A phenylalanine near the end of a helix stood out in this site on a phosphate ABC transporter substrate-binding protein from Thalassomonas. Its surroundings were mostly polar, rich in serine, threonine and lysine, and an 82-residue helical minibinder was set against them. All structures and binding changes described here were computed from predicted complexes, and none was measured.

Target sequence: MLTNSWSVMAEVAIIAHPSNENSPNKAQLIKIFLKKNKAFGDGSPAKPIYQKSGQDISKEFNAKVLHKSASQLKSYWTKLMFTGNGSAPKEVKGAGEVIELIANNPSFIGYIDASKVTGEVKVIAKF

Starting binder sequence: GFTEEDYERFRKAVAKSDVEAAMRIMREHARASEEDLRELRKALKEYRKVKDMDLDSEENAKRFLRKSSRLEKALMKILANQ

Predicted starting complex, target first:
């Protein structure tokens, strides 16, 4: 069986705690990651984790999922801060930290390079 | 001194583009030189010009970041001395 070659390059995995049974679509994921929705579909808290800006995986996530440049995303967070509507999400250095945070808190949702997924987390979407 | 409540009031004034209210809070509650207050006022006025731009435009996002960075720098310079 041939794999879909269109998904070979820098596939982004959206990951959550293994207990998470939500199946958010892309629009719902965008709202969660932009802090426009603070809960999953089942009402449980949803707290996005980002990786530091400038990394290839951050650029892929921004382009494929959020459809925002780094400048557009930073301006969004800066405006949220100045309007009192929230703060920028936690940024971590790499996939290992994302996995560790998610494995220890069912409220967290993050993204990593799909090649770095481990059994400690659940993949809820790929892009 | 300058409290978390003072900062929240300042932030709300900035969100409403009320430069004079934002400046009044800083003059009344923060320790700042006249030079730093003049720079803060200029930065607030420049931020007001861009705060409602459509940030889906790359050009607008970059303009917004330049003005918001100036404001952040001016604010940080004052808050660092509290």
């Amino acid at each position: 069986m041939l794999t879909n070659s269109w998904s070979v390059m820098a596939e982004v995995a959206i990951i959550a705690h293994p207990s998470n049974e939500n199946s958010p679509n892309k629009a719902q994921l965008i709202k969660i990651f932009l802090k426009k929705n603070k809960a999953f579909g089942d009402g449980s808290p949803a707290k996005p984790i980002y990786q530091k800006s400038g990394q290839d995986i951050s650029k892929e996530f921004n382009a494929k999922v959020l459809h925002k440049s780094a400048s557009q995303l930073k301006s969004y967070w800066t405006k949220l801060m100045f309007t009192g509507n929230g703060s920028a999400p936690k940024e971590v250095k790499g996939a290992g930290e994302v996995i560790e945070l998610i494995a220890n808190n069912p409220s967290f949702i993050g993204y990593i390079d799909a090649s770095k997924v481990t059994g400690e987390v659940k993949v809820i979407a790929k892009f | 001194g300058f409290t978390e409540e003072d900062y929240e009031r300042f932030r709300k004034a900035v969100a409403k583009s009320d430069v004079e209210a934002a400046m009044r809070i800083m003059r009344e509650h923060a320790r700042a030189s006249e030079e730093d207050l003049r720079e803060l006022r200029k930065a607030l006025k420049e931020y007001r010009k861009v705060k409602d731009m459509d940030l889906d435009s790359e050009e607008n996002a970059k303009r917004f970041l330049r003005k918001s960075s100036r404001l952040e720098k001016a604010l940080m310079k004052i808050l660092a001395n509290q």

That phenylalanine, target Phe82, lay among binder Arg11, Tyr47, Ser68, Leu71 and Glu72. The binder's fourth helix and the loop before it also covered the target from Lys68 to Lys79. Each step mutated the reference, meaning the best binder so far, and was compared with it.

The first step was Glu72Met/Ala80Arg, both in the fourth helix. Glu72 rested against target Phe82, while Ala80 had no lasting contact with the target. With these mutations introduced, the predicted verdict for binding was improvement, and the variant became the reference. Met72 touched target Met81 as well as Phe82, and Arg80 stayed off the interface. A flexible nonpolar chain plausibly suited those hydrophobic neighbours better than a carboxylate, although neither mutation was tested alone.

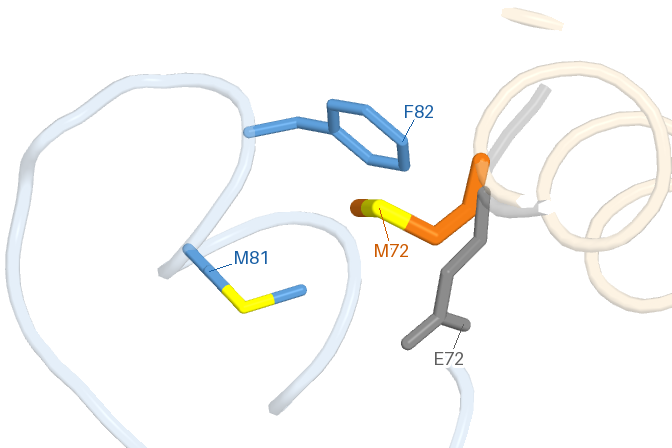
Glu72Met beside target Met81 and Phe82, with the old side chain in gray, the new one in orange and target residues in blue. Only one of the repeated predictions is pictured each time, with dashes for its possible hydrogen bonds; the text goes by what most predictions agree on, which may be fewer bonds.

Next came Phe64Thr/Leu71Val, in the same helix. Phe64 lay across target Ser75, Thr78 and Lys79, and Leu71 met target Phe82. In this variant, the modelled interaction was greatly weakened. No reliable bound arrangement emerged, so new contacts could not be assigned. Both replacements were smaller and beta-branched, which may have cost buried surface and helix stability.

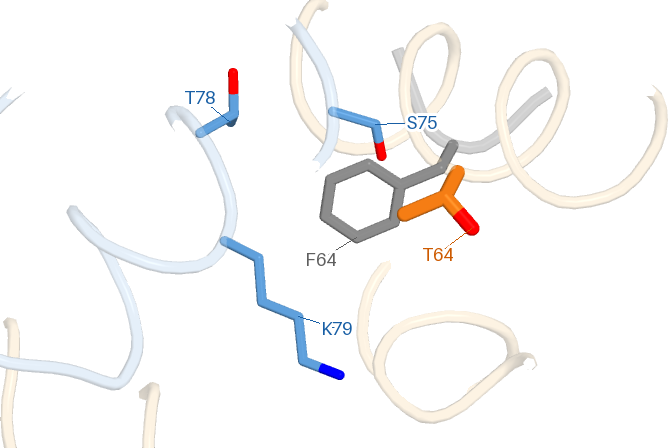
Phe64Thr with target Ser75, Thr78 and Lys79.

Lys51Ala/Glu58Gln altered a loop residue with a backbone hydrogen bond to target Lys79 and a fourth-helix residue hydrogen-bonded to target Ser69. The model suggested that the pair hindered recognition. Ala51 kept the backbone bond, which needed no particular side chain, but Gln58 merely leaned on Ser69, and binder Arg11 lost touch with target Thr83. The missing hydrogen bond was one possible cause.

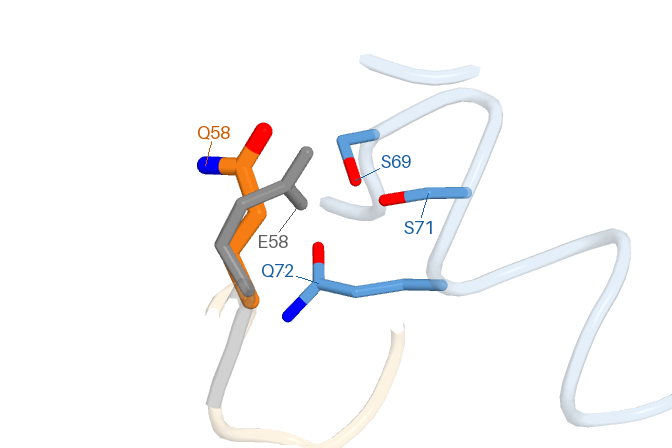
Glu58Gln with target Ser69, Ser71 and Gln72.

Leu71Phe enlarged one of the side chains touching target Phe82. The computed verdict was essentially no change in binding, and the reference kept its leucine. Phe71 met the same partner, so the ring apparently added little.

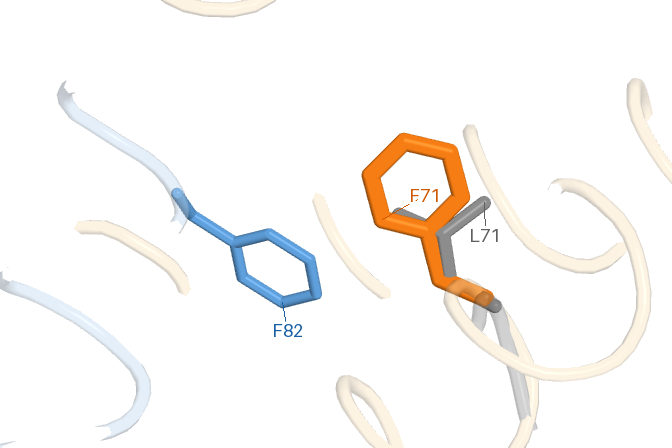
Leu71Phe beside target Phe82.

Phe64Ile/Ser68Phe removed the ring lying over target Ser75, Thr78 and Lys79 and placed one a helical turn along, where Ser68 touched target Phe82. In this variant, the predicted interaction was much weaker. The binder could not be placed with confidence, and this step alone could not show which mutation was responsible.

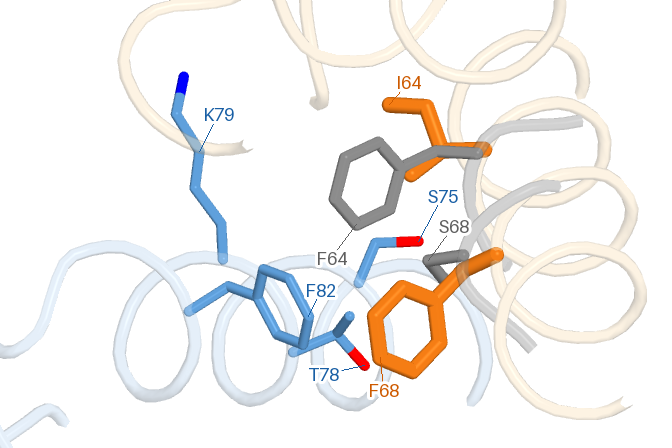
Phe64Ile/Ser68Phe with target Ser75, Thr78, Lys79 and Phe82.

Tyr47Phe/Ser57Gly changed a third-helix residue that now only grazed target Phe82 and a loop residue that brushed target Gln72. The model indicated poorer recognition. Phe47 settled against Phe82 and Gly57 remained marginal, while binder Glu58 gained a hydrogen bond to target Ser71 and binder Arg11 left target Thr83. These contacts did not clearly explain the result, though glycine may have loosened the loop.

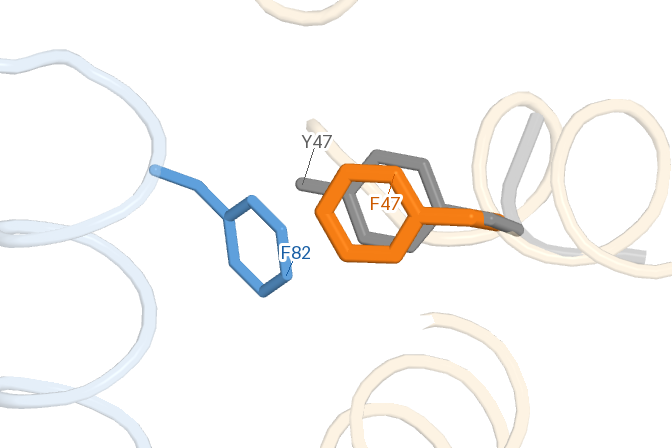
Tyr47Phe beside target Phe82.

Ala61Arg/Lys62Leu fell early in the fourth helix, where Ala61 sat against target Ser71 and Gln72, and Lys62 just reached Ser71. The predicted verdict was severe impairment. Binder Arg61 and Glu58 formed hydrogen bonds to target Ser71, and Leu62 made no stable contact. However, binder Leu55 came off target Ser75, and the hydrogen bonds from binder Asp56 and Glu58 to target Gln72 and Ser69, respectively, disappeared. Arginine was probably too bulky for this close approach and displaced its neighbours.

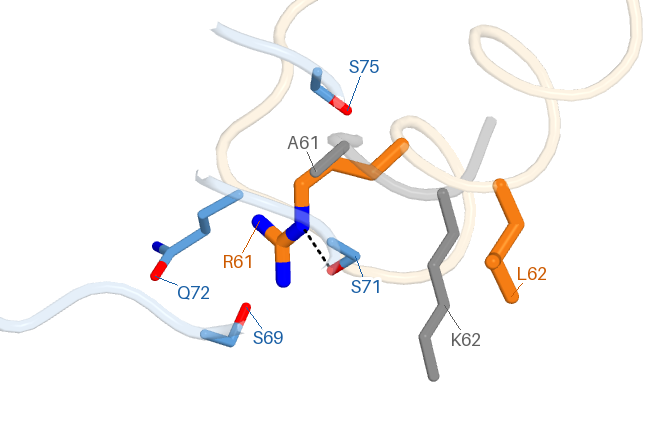
Ala61Arg/Lys62Leu with target Ser69, Ser71, Gln72 and Ser75.

Asp52Thr/Lys62Arg involved glancing contacts, from the loop's Asp52 to target Lys79 and from Lys62 to target Ser71. In this variant, the computed interaction was weakened. Thr52 had no steady partner, Arg62 stayed peripheral, and binder Glu58 again bonded to target Ser71. Removing a negative charge near Lys79 may have mattered, since charges attract even without close contact.

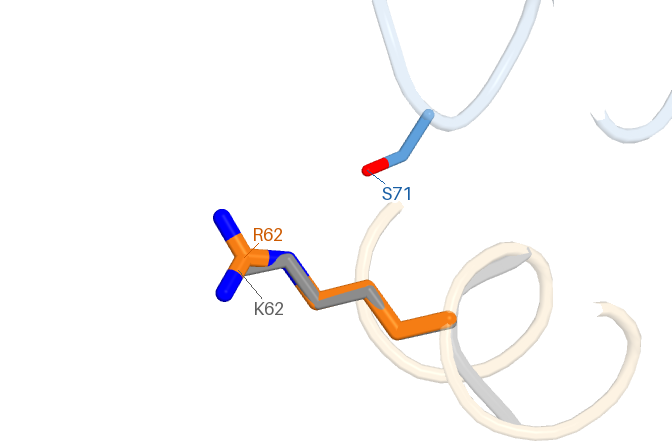
Lys62Arg beside target Ser71.

Tyr7Met/Leu65Glu paired a first-helix position lacking any steady target contact with a fourth-helix leucine lying on target Ser71, Lys74 and Ser75. The model suggested that recognition was badly hindered. Met7 stayed clear of the target, while Glu65 formed a salt bridge with Lys74 but left both serines. Despite new hydrogen bonds elsewhere, binder Arg11 also lost its hold on target Phe82 and Thr83. The salt bridge probably could not repay the lost packing and the cost of stripping water from a carboxylate.

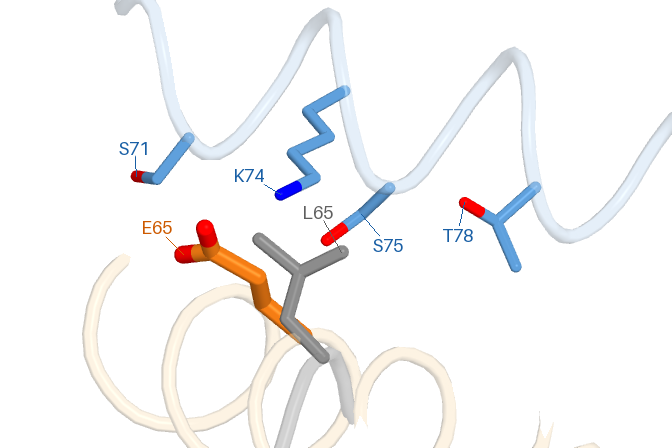
Leu65Glu with target Ser71, Lys74, Ser75 and Thr78.

Ser68Phe was then made alone, replacing the small side chain next to target Phe82. The predicted verdict for binding was improvement, and the mutation joined the reference. Phe68 reached target Thr78 as well as Phe82. Binder Val14 now touched Phe82 too, and binder Arg11 traded its contacts with target Thr83 and Gly84 for a hydrogen bond to the Phe82 backbone. The new ring likely enclosed the target's ring more fully. This also pointed to Phe64Ile, alone or in combination, as the problem in the earlier pair.

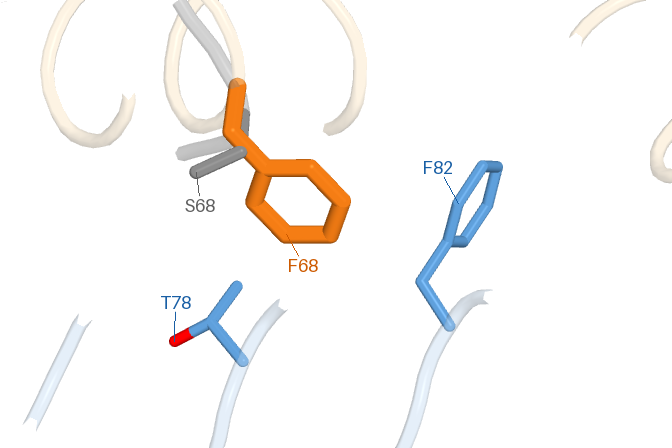
Ser68Phe with target Thr78 and Phe82.

His29Lys/Leu71Phe followed. Neither His29, in the second helix, nor Leu71 steadily touched the target in the updated reference. In this variant, the modelled interaction was roughly preserved, and neither mutation was kept. Lys29 made no contact and Phe71 reached target Phe82, again without evident benefit.

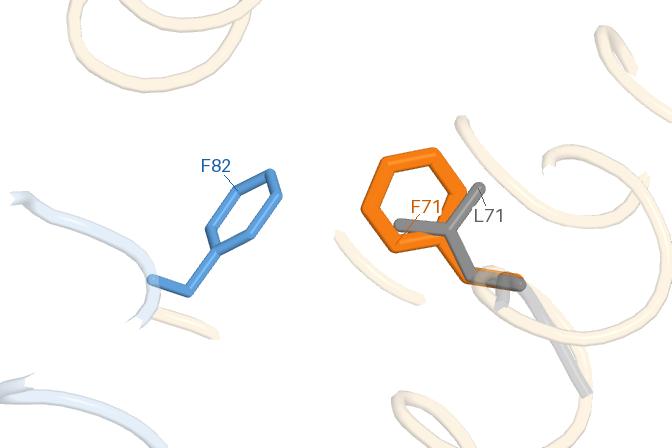
Leu71Phe next to target Phe82.

Tyr7Arg/Leu55Ala replaced a tyrosine that now skimmed target Phe82 and a loop leucine resting on target Ser75 and Lys79. The model suggested that this hindered recognition. Arg7 had no stable contact, and Ala55 gave up the leucine's packing while gaining a backbone hydrogen bond to target Gln72. Binder Tyr47 met target Phe82, but binder Asp56 lost its salt bridge to target Lys68, and binder Glu58 its hydrogen bond to target Ser69. Leucine may have been positioning the loop for those polar contacts.

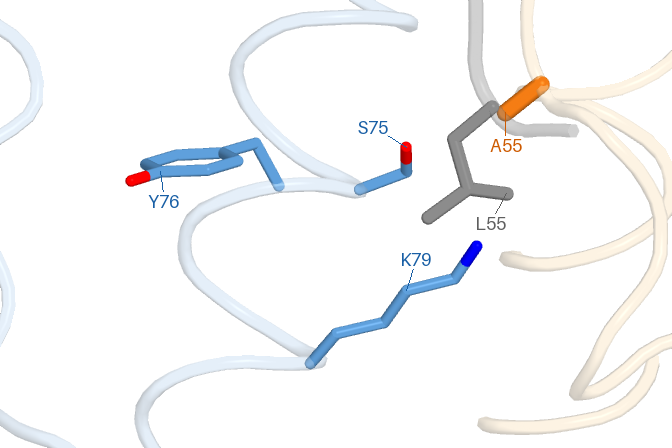
Leu55Ala with target Ser75, Tyr76 and Lys79.

Arg11Tyr/Phe64Thr changed the first-helix arginine that lay against target Phe82 and bonded to its backbone, along with the ring covering target Ser75, Thr78 and Lys79. The computed verdict was a large impairment, with no dependable placement of the binder. Every variant with a beta-branched residue at binder position 64 had behaved this way, which cast suspicion there and left the effect of Arg11Tyr unknown.

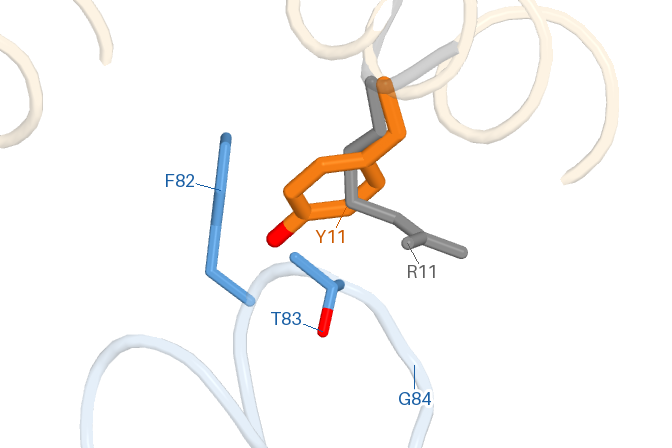
Arg11Tyr, with the variant laid onto the earlier design's pose, beside target Phe82, Thr83 and Gly84.

Asp56Glu/Phe64His lengthened the loop residue that formed a salt bridge with target Lys68 and a backbone hydrogen bond with target Gln72, and swapped the ring over target Ser75, Thr78 and Lys79. In this variant, the predicted interaction was sharply weakened. Glu56 kept both interactions, whereas His64 engaged only Ser75, adding a hydrogen bond to it. Binder Leu55 came away from target Lys79, and gains elsewhere did not compensate. A smaller, more polar ring seemed a poor substitute for phenylalanine's broad hydrophobic face.

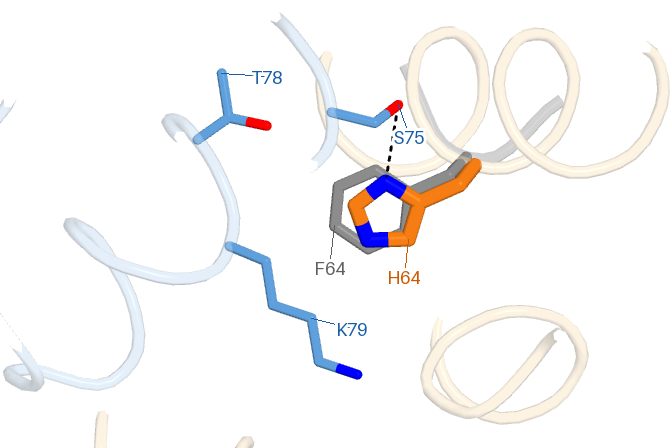
Phe64His with target Ser75, Thr78 and Lys79.

Arg48Leu/Ala61Ser combined a third-helix position with no steady target contact and the alanine beside target Ser71 and Gln72. The model suggested enhanced recognition, and both mutations entered the reference. Ser61 retained alanine's contacts and added a hydrogen bond to target Ser75. Leu48 remained off the interface, but its neighbour Tyr47 came to rest on target Phe82. Serine plausibly supplied a hydroxyl without arginine's crowding, although Leu48 may have contributed indirectly.

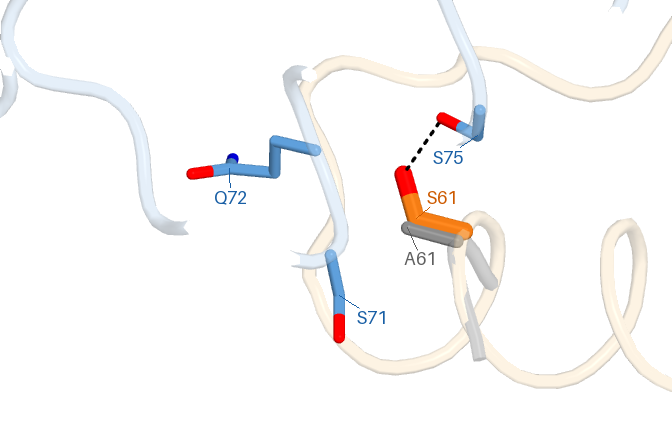
Ala61Ser with target Ser71, Gln72 and Ser75.

Tyr7His/Leu55Phe returned to the tyrosine at the edge of target Phe82 and the leucine on target Ser75 and Lys79. The predicted verdict for binding was severe impairment. His7 made no lasting contact. Phe55 kept leucine's partners and added target Tyr76 and a backbone hydrogen bond to target Gln72. Yet binder Asp56 lost its salt bridge, and binder Arg11 and Ser61 lost their side-chain hydrogen bonds, though Ser61 gained a backbone bond to target Ser75. The larger ring may have shifted the binder, so that more local contact meant a poorer overall fit.

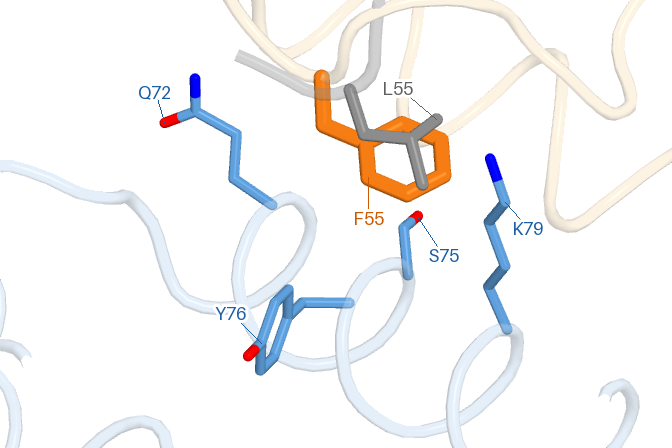
Leu55Phe with target Gln72, Ser75, Tyr76 and Lys79.

The best design overall carried Arg48Leu/Ala61Ser/Ser68Phe/Glu72Met/Ala80Arg. It was predicted to bind far better than the starting binder, with a confidently modelled interface in which Met72 touched only target Phe82 and binder Asp52 formed a salt bridge with target Lys79.

Final binder sequence: GFTEEDYERFRKAVAKSDVEAAMRIMREHARASEEDLRELRKALKEYLKVKDMDLDSEENSKRFLRKFSRLMKALMKILRNQ

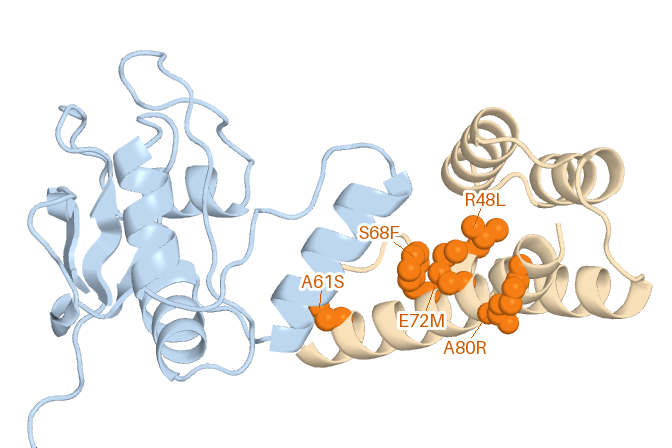
The whole final complex, with the target in pale blue, the binder in pale orange and side chains that differ from the start as orange spheres.

Taken together, the predictions favored a largely hydrophobic enclosure for target Phe82, built from binder Phe68, Met72, Val14 and Tyr47, with Arg11 bonding to the target backbone. Only Phe68 was shown to help on its own, and leucine and phenylalanine served about equally at binder position 71. Along the target helix, they favored binder Phe64, medium-sized leucines at 55 and 65, and a small residue such as serine at 61. Acidic binder residues completed the interface, with Asp52, Asp56 and Glu58 facing target Lys79, Lys68 and Ser69, respectively. The changes to avoid, all inferred from paired mutations, were a beta-branched or polar residue at 64, bulk at 61, a negative charge at 65, a much smaller or larger side chain at 55, and loss of the acids at 52 and 58.